Reading one face of a helix: nanobody mutants against a phage DUF3846 protein

The target was a DUF3846 domain-containing protein from unclassified Caudoviricetes, the tailed phages, and the binder was a nanobody. The site posed a mixed chemical problem. Much of it was one face of a helix, greasy along most of its length but more polar at one end, with lysines on neighboring strands. A binder had to bury oily side chains against the helix and still satisfy the polar groups and positive charges around it. Every structure discussed here was a computer model, and every outcome was computed from such models, not measured at the bench.

Target sequence: MKAILKKVGEEPKVIDIEEGNEPLQKLVGGWIEGVRVAPDIYMWVNEEGIIKNLPLNTITHRGEIEVSRLYGDIVVTGFDQYTRDNKSLTSIQTVMVLAGFNPYAWAQPKSPEKPWKVWRYDA
Starting nanobody: QVQLQESGGGTVQPGGSLKLSCSAAPEIRKSIEAIGWFRQAPGQEREFVAGIEFSDGITYYADSVKGRFTISRDNAMNAVYLQMNSVKAEDTAVYYCAALSFDPTSKDPDGLLYWGQGTQVTVSS

Predicted starting complex, target first:
């Protein structure tokens, strides 16, 4: 299954993982919470990230409006709303997610201390 | 060296048409899985415009351009086009193409997102 791993302070990577929730739980280090960033794209984080004092990783936006703060490592997957299962990102979904993590991707960020920005695509 | 190059930008009247092109350098060309068009107006964040999946040809559009813009690719899969029809003042922006390409020889076959330098589109009466 094609997914994107965004570790805190690192650039996002396209990865291949086994299907199911267990691979996601291993990557985020606990039980997962889903954040919908598009109708069929979810970002998965540790649901206890704030309680466990995990570092801020990314801030989601809609335009100029901050929507949410995501803590700890993030895994991004496709999502089938009918079956409620995670699925592979398509290649265009992968483009959109990678572009969203850095709104100035042509000027690659050089500091891992600065949170990455991701904005939601309206469907 | 430039990995992607946009062309076809310019000035167009409201209601007019333009066709943008995105060409990939040979070293990334055969491993492209998708190309997307994005745009950025001065003082605004970059927004998605349109995209195409290379494996099956499925296309995607932002709601603001549906019915007016068409993304396509040539038979050789070497270039992607954005046909802009019925243009509006709000379409004024720098347009960028981005390509997802994989290096099959990499030990870690991570996808790379390549960006063009941008082409200006100005909608003016």
């Amino acid at each position: 299954m094609k997914a994107i791993l965004k570790k805190v302070g690192e650039e996002p990577k396209v990865i291949d993982i086994e299907e199911g929730n267990e691979p996601l739980q291993k990557l985020v280090g606990g039980w997962i919470e889903g954040v919908r960033v598009a109708p069929d794209i979810y970002m998965w984080v540790n649901e206890e990230g704030i309680i466990k004092n995990l570092p801020l990783n990314t801030i989601t936006h809609r335009g100029e409006i901050e929507v949410s703060r995501l803590y700890g490592d993030i895994v991004v997957t496709g999502f089938d709303q009918y079956t409620r299962d995670n699925k592979s990102l398509t290649s265009i979904q992968t483009v959109m997610v990678l572009a969203g993590f850095n709104p100035y991707a042509w000027a690659q960020p050089k500091s891992p201390e600065k949170p990455w920005k991701v904005w939601r695509y309206d469907a | 060296q430039v990995q992607l190059q946009e062309s076809g930008g310019g000035t167009v009247q409201p209601g007019g048409s333009l066709k943008l092109s995105c060409s990939a350098a040979p070293e990334i060309r055969k491993s492209i899985e998708a190309i997307g068009w994005f745009r950025q107006a001065p003082g605004q964040e970059r927004e998605f415009v349109a995209g195409i999946e290379f494996s099956d040809g499925i296309t995607y559009y932002a709601d603001s351009v549906k019915g007016r813009f068409t993304i396509s690719r040539d038979n050789a899969m070497n270039a992607v086009y954005l046909q802009m029809n019925s243009v509006k003042a709000e379409d004024t922006a720098v347009y960028y193409c981005a390509a997802l390409s994989f290096d099959p020889t990499s030990k870690d076959p991570d996808g790379l997102l390549y960006w063009g330098q941008g082409t200006q589109v100005t909608v003016s009466s």

In the starting model, the binder's Leu100 and Leu113, both in CDR3, lay against the target's helix. Leu100 touched Ser91, Thr94 and Val95, while Leu113 covered Val95, Leu98 and Ala99. The binder's framework residues Phe38, Phe48 and Trp115 added more greasy contact. At the polar end, the binder's Glu33 (CDR1) formed a salt bridge with the target's Lys2 and a hydrogen bond with Ser91, and its Glu53 (CDR2) hydrogen-bonded to the backbone of Ser91 and Ile92. This nanobody was the first template. Each mutant was compared with the template of the moment, and replaced it only by scoring above it.

1. The first mutant carried L100M, in CDR3. It scored far below the template, which stayed in place. Leu100 had sat against the target's Ser91, Thr94 and Val95; with Met100 the model no longer gave a dependable placement of the binder. Methionine is also oily, but it is longer and unbranched, so the fit at this spot may have depended on shape as well as grease.

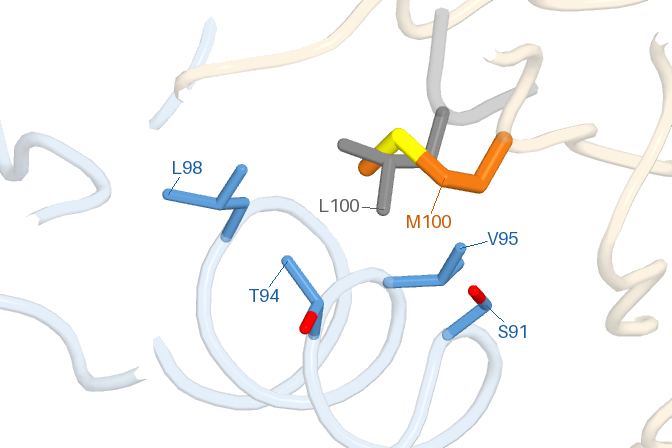
Close-up of L100M, with the old side chain in gray, the new one in orange and the target's Ser91, Thr94, Val95 and Leu98 in blue. In every panel, a dashed line is a polar contact in that particular model; some don't hold up in repeat predictions, and the text doesn't count them.

2. Next came G111L+L112Y, two neighbors in CDR3. This mutant scored above the template and became the new one. Gly111 had only grazed the target's Val14, whereas Leu111 made full contact with it, probably because leucine supplied the oily side chain that glycine lacks. Residue 112 had no lasting target contact before or after. Elsewhere, the binder's Asp110 gained a salt bridge with the target's Lys13, while Phe102 let go of Val14 and Arg46 lost a hydrogen bond to the backbone of Pro103. The two mutations were never separated, so the gain belonged to the pair.

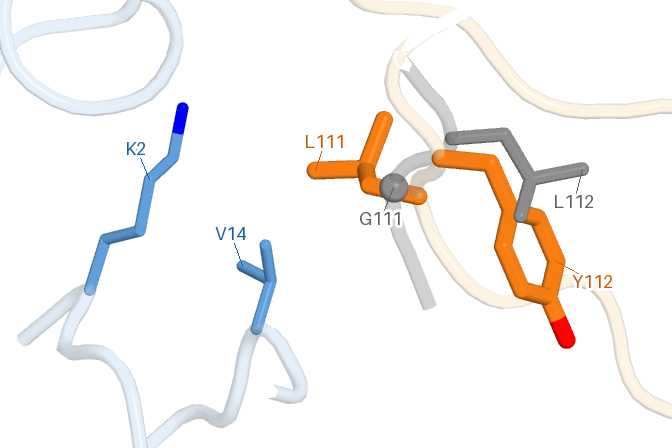
Close-up of G111L+L112Y, with the target's Lys2 and Val14.

3. L100F returned to CDR3 position 100, now on the new template. It scored far below, and the template was kept. Leu100 had been resting on the target's Ser91 and Thr94, and with Phe100 the predicted complex lost its definition. Phenylalanine is oily too, but its ring is rigid and bulkier, and there may have been no room for it.

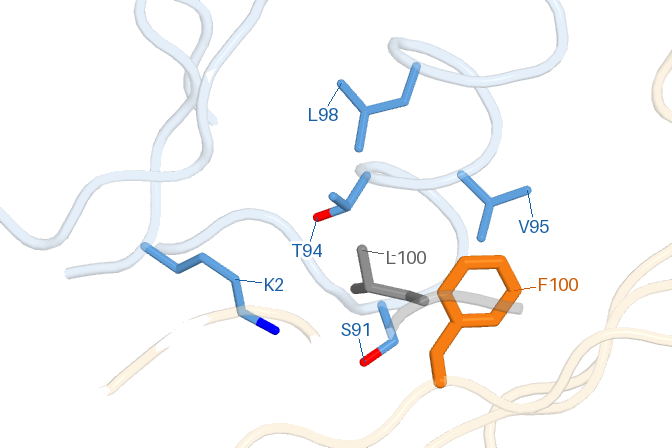
Close-up of L100F, with the target's Lys2, Ser91, Thr94, Val95 and Leu98.

4. E33Q+E53N changed one acid in CDR1 and another in CDR2. The score fell far below the template's, so neither mutation was carried forward. Glu33 had paired with the target's Lys2 and hydrogen-bonded to Ser91; Glu53 had held the backbone of Ser91 and Ile92. In the mutant neither contact could be modelled with confidence. Both replacements are neutral, and lost charge next to a lysine was a likely part of the trouble, though the shares of the two mutations could not be told apart.

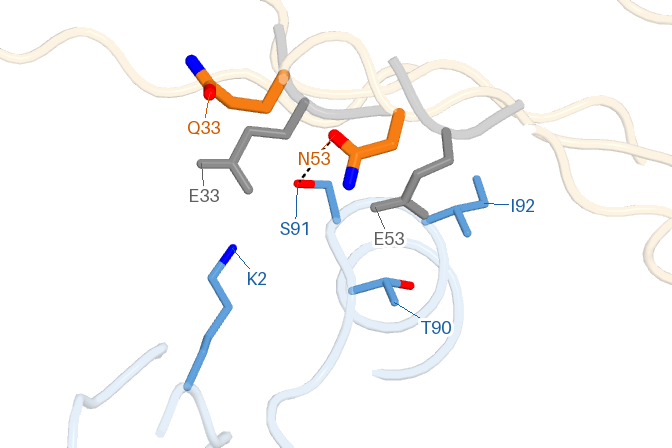
Close-up of E33Q+E53N, with the target's Lys2, Thr90, Ser91 and Ile92.

5. E53Q+L100M joined a CDR2 mutation to the CDR3 mutation seen in the first mutant. Again the score was far below the template, which remained. Glu53 had hydrogen-bonded to the backbone of the target's Ser91 and Ile92, and Leu100 had touched Ser91 and Thr94; no trustworthy arrangement replaced them. Since L100M had already failed alone on the earlier template, this result said little about E53Q itself.

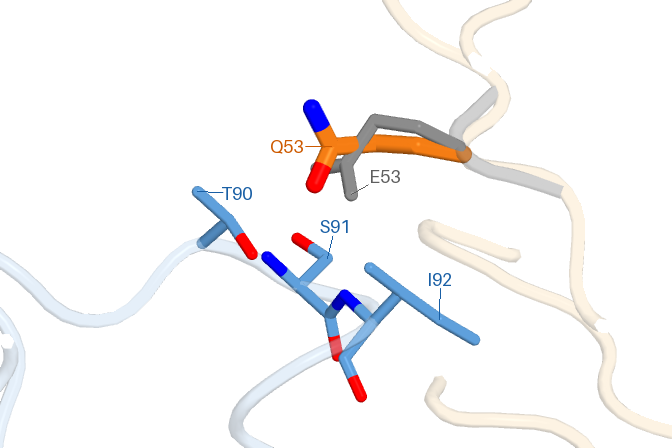
Close-up of E53Q, laid onto the earlier design's pose, with the target's Thr90, Ser91 and Ile92.

6. L113Y, in CDR3, scored far below the template and was dropped. Leu113 had covered the target's Val95, Leu98 and Ala99, an entirely greasy patch. Tyr113 left the binder without a settled position in the model. Tyrosine is larger and carries a polar hydroxyl, either of which may have suited that patch poorly.

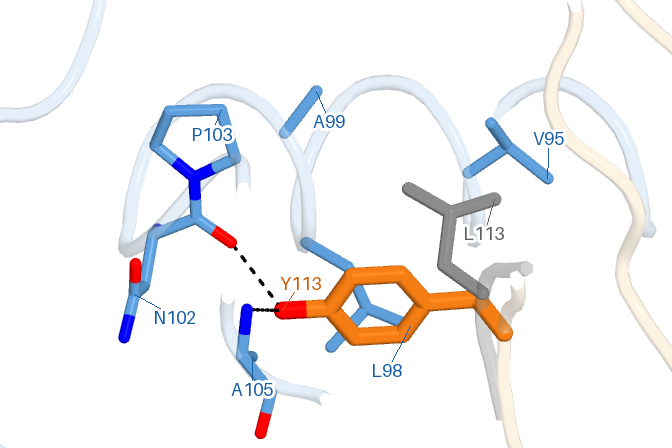
Close-up of L113Y, with the target's Val95, Leu98, Ala99, Asn102, Pro103 and Ala105.

7. I35V trimmed a single carbon from a CDR1 side chain. The mutant scored above the template and took its place. Both Ile35 and Val35 made only glancing contact with the target's Ile92, so the contacts did not explain the gain. A subtle effect on packing inside the nanobody was possible, but nothing in the interface showed it.

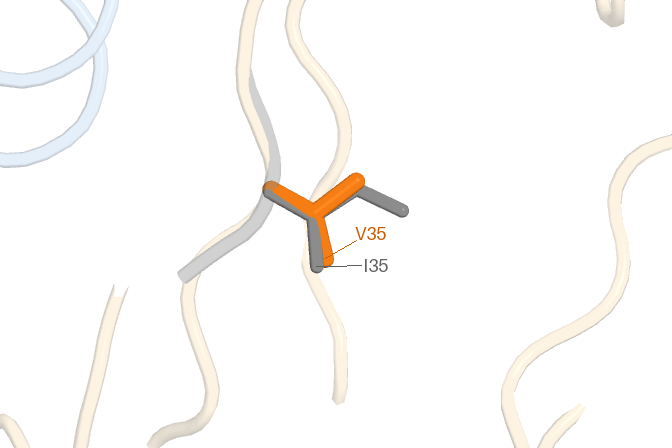
Close-up of I35V, with no target residue close enough to be drawn.

8. D103I+T105G altered two CDR3 residues. It scored far below the template, which was retained. Neither Asp103 nor Thr105 had held a steady contact with the target, so no lost contact accounted for the drop. The pair swapped a charge for grease and added a flexible glycine, and either change may have disturbed the loop.

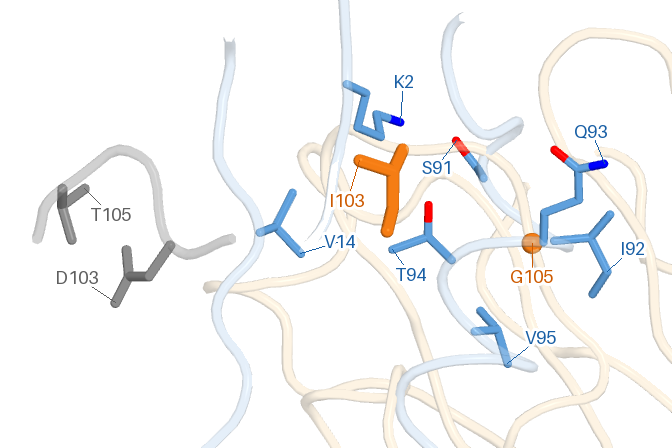
Close-up of D103I+T105G, laid onto the earlier design's pose, with the target's Lys2, Val14, Ser91, Ile92, Gln93, Thr94 and Val95.

9. P104T+D110E also fell within CDR3. Its score landed far below the template, and both mutations were discarded. Pro104 and Asp110 had no lasting target contacts in this template, so the interface offered no direct explanation. D110E kept the negative charge, while P104T removed a rigid residue, but this mutant alone could not assign the blame.

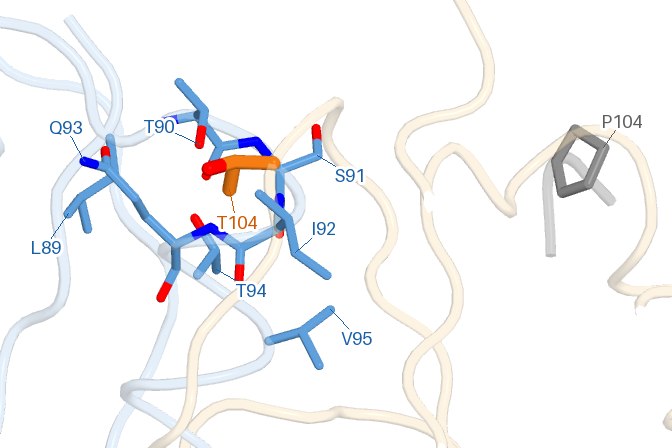
Close-up of P104T, laid onto the earlier design's pose, with the target's Leu89, Thr90, Ser91, Ile92, Gln93, Thr94 and Val95.

10. P104T was then made by itself. It too scored far below the template, which held its place. The mutation was therefore enough to cause a large drop without D110E, even though Pro104 had not been touching the target steadily. Proline stiffens a chain and threonine does not, so the loop may have needed that stiffness to present its neighbors.

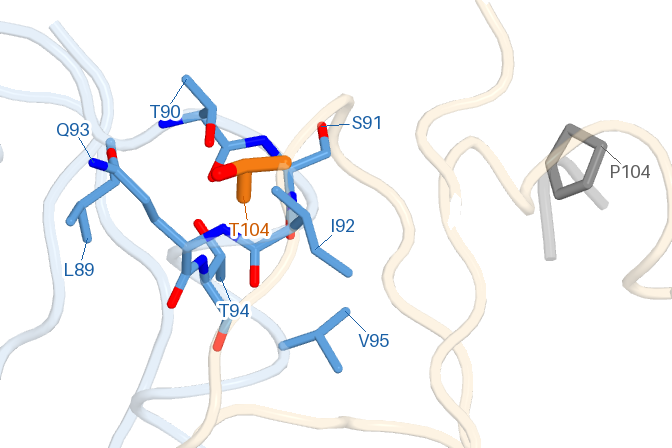
Close-up of P104T alone, laid onto the earlier design's pose, with the target's Leu89, Thr90, Ser91, Ile92, Gln93, Thr94 and Val95.

11. P109G removed a different CDR3 proline. The mutant scored level with the template, which was not replaced. Neither Pro109 nor Gly109 made a steady contact with the target, in keeping with the unchanged score. Any stiffness from this proline seemed dispensable.

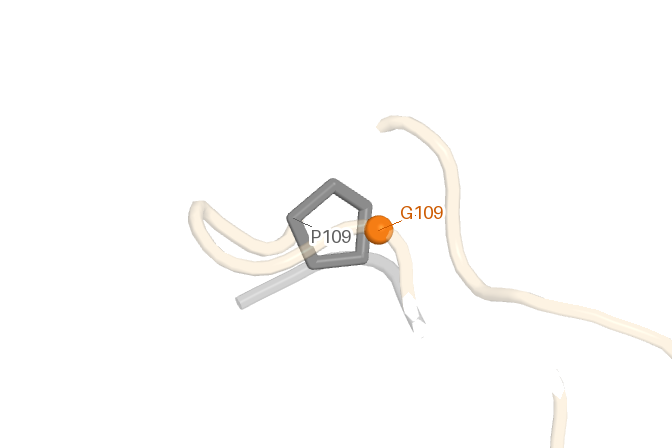
Close-up of P109G, with no target residue close enough to be drawn.

12. E53L tested CDR2 position 53 on its own. It scored far below the template and went no further. Glu53 had hydrogen-bonded to the backbone of the target's Ser91 and Ile92 through its side chain. Leucine's side chain cannot hydrogen-bond at all, which probably explained why the modelled complex became unreliable.

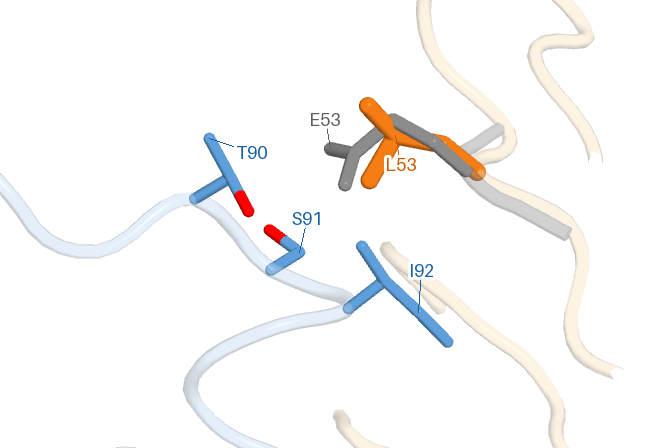
Close-up of E53L, laid onto the earlier design's pose, with the target's Thr90, Ser91 and Ile92.

13. I58S+D103I combined a CDR2 mutation with a CDR3 one. The score was far below the template's, and the template stood. Neither Ile58 nor Asp103 had been in steady contact with the target, so the contacts gave no reason. This was a second large drop for a mutant containing D103I, but again in company, so suspicion was fair and proof was lacking.

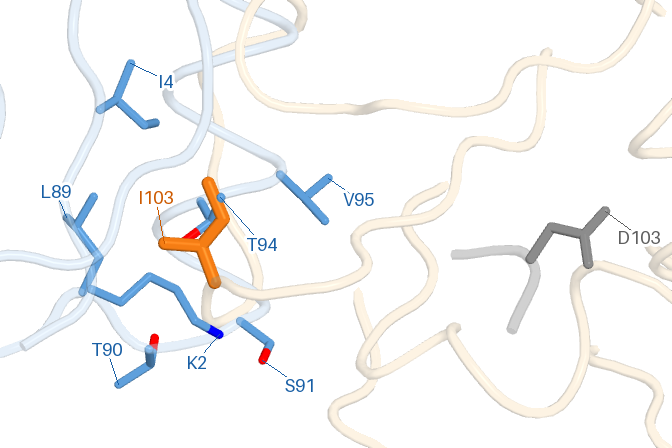
Close-up of D103I, laid onto the earlier design's pose, with the target's Lys2, Ile4, Leu89, Thr90, Ser91, Thr94 and Val95.

14. A34V+G36F enlarged two small CDR1 residues. It scored far below the template and was set aside. Phe36 did gain contact with the target's Ile92, Val95 and Met96, but the binder shifted. Val34 only grazed Ser91 and Val95, where Ala34 had sat snugly on Ser91 and Ile92. Glu33 lost its hydrogen bond to Ser91, and Glu53 lost both of its own to the helix backbone. The added bulk, taken together, probably pushed the binder out of place.

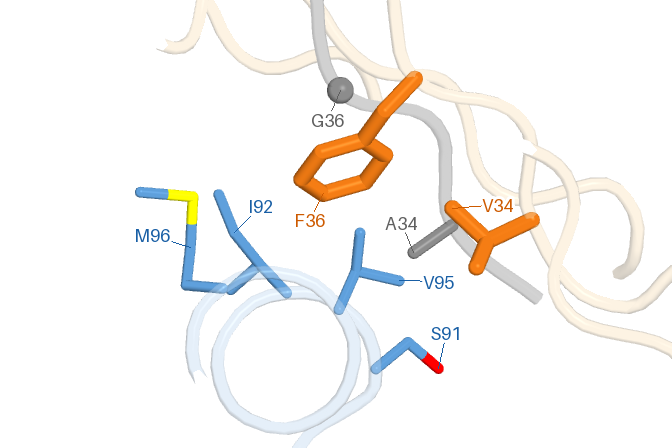
Close-up of A34V+G36F, with the target's Ser91, Ile92, Val95 and Met96.

15. L100S put a small polar residue at CDR3 position 100. It scored far below the template, which was left unchanged. Leu100 had rested on the target's Ser91 and Thr94, and with Ser100 no reliable complex emerged. Serine is too short and too polar to replace leucine's greasy contact, a likely reason for the fall.

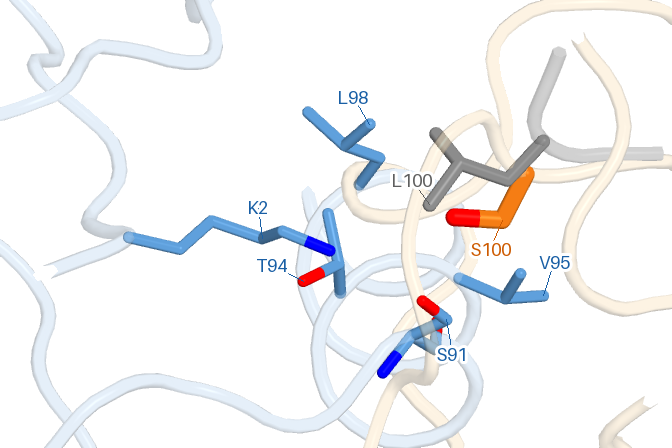
Close-up of L100S, laid onto the earlier design's pose, with the target's Lys2, Ser91, Thr94, Val95 and Leu98.

The best design was therefore the starting nanobody with G111L+L112Y+I35V, and it scored far above the start.

Final nanobody: QVQLQESGGGTVQPGGSLKLSCSAAPEIRKSIEAVGWFRQAPGQEREFVAGIEFSDGITYYADSVKGRFTISRDNAMNAVYLQMNSVKAEDTAVYYCAALSFDPTSKDPDLYLYWGQGTQVTVSS

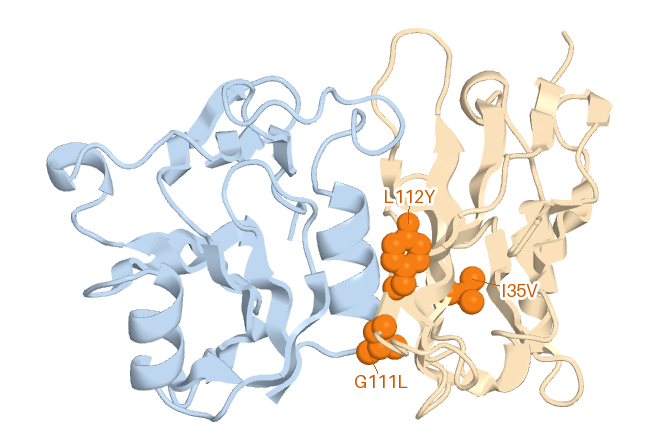
The whole final complex, with the target in pale blue, the binder in pale orange and the side chains that differ from the start as orange spheres.

What did this target want from a binder? On its greasy helix face, the predictions favored leucine at binder positions 100 and 113. Methionine, phenylalanine and serine all failed at 100, and tyrosine failed at 113, so oiliness alone was not enough; size and shape seemed to matter too. Phe38, Phe48 and Trp115 completed that greasy surface in the final model, although none of them was tested.

At the polar end, the predictions favored glutamate at 53, facing the backbone of the target's Ser91 and Ile92. Leucine failed there alone, while glutamine and asparagine failed only alongside other mutations. Glu33, paired with the target's Lys2, looked worth keeping on charge grounds, but it was never tested alone. Glu45, which faced Lys117 in the final model, was not tested at all.

Near the target's Val14, an oily Leu111 was favored, with the caution that it arrived together with Tyr112. Valine was favored at 35 for reasons the contacts did not reveal. Small residues at 34 and 36 appeared safer, since enlarging both at once shifted the binder.

Finally, a residue without target contacts was not always free to change. Pro104 was best left alone, and replacing Asp103 with isoleucine looked risky though never proven so, whereas Pro109 tolerated glycine. The predictions favored keeping the well-fitted leucines and the acids, and avoiding extra bulk or lost charge where the binder met the helix.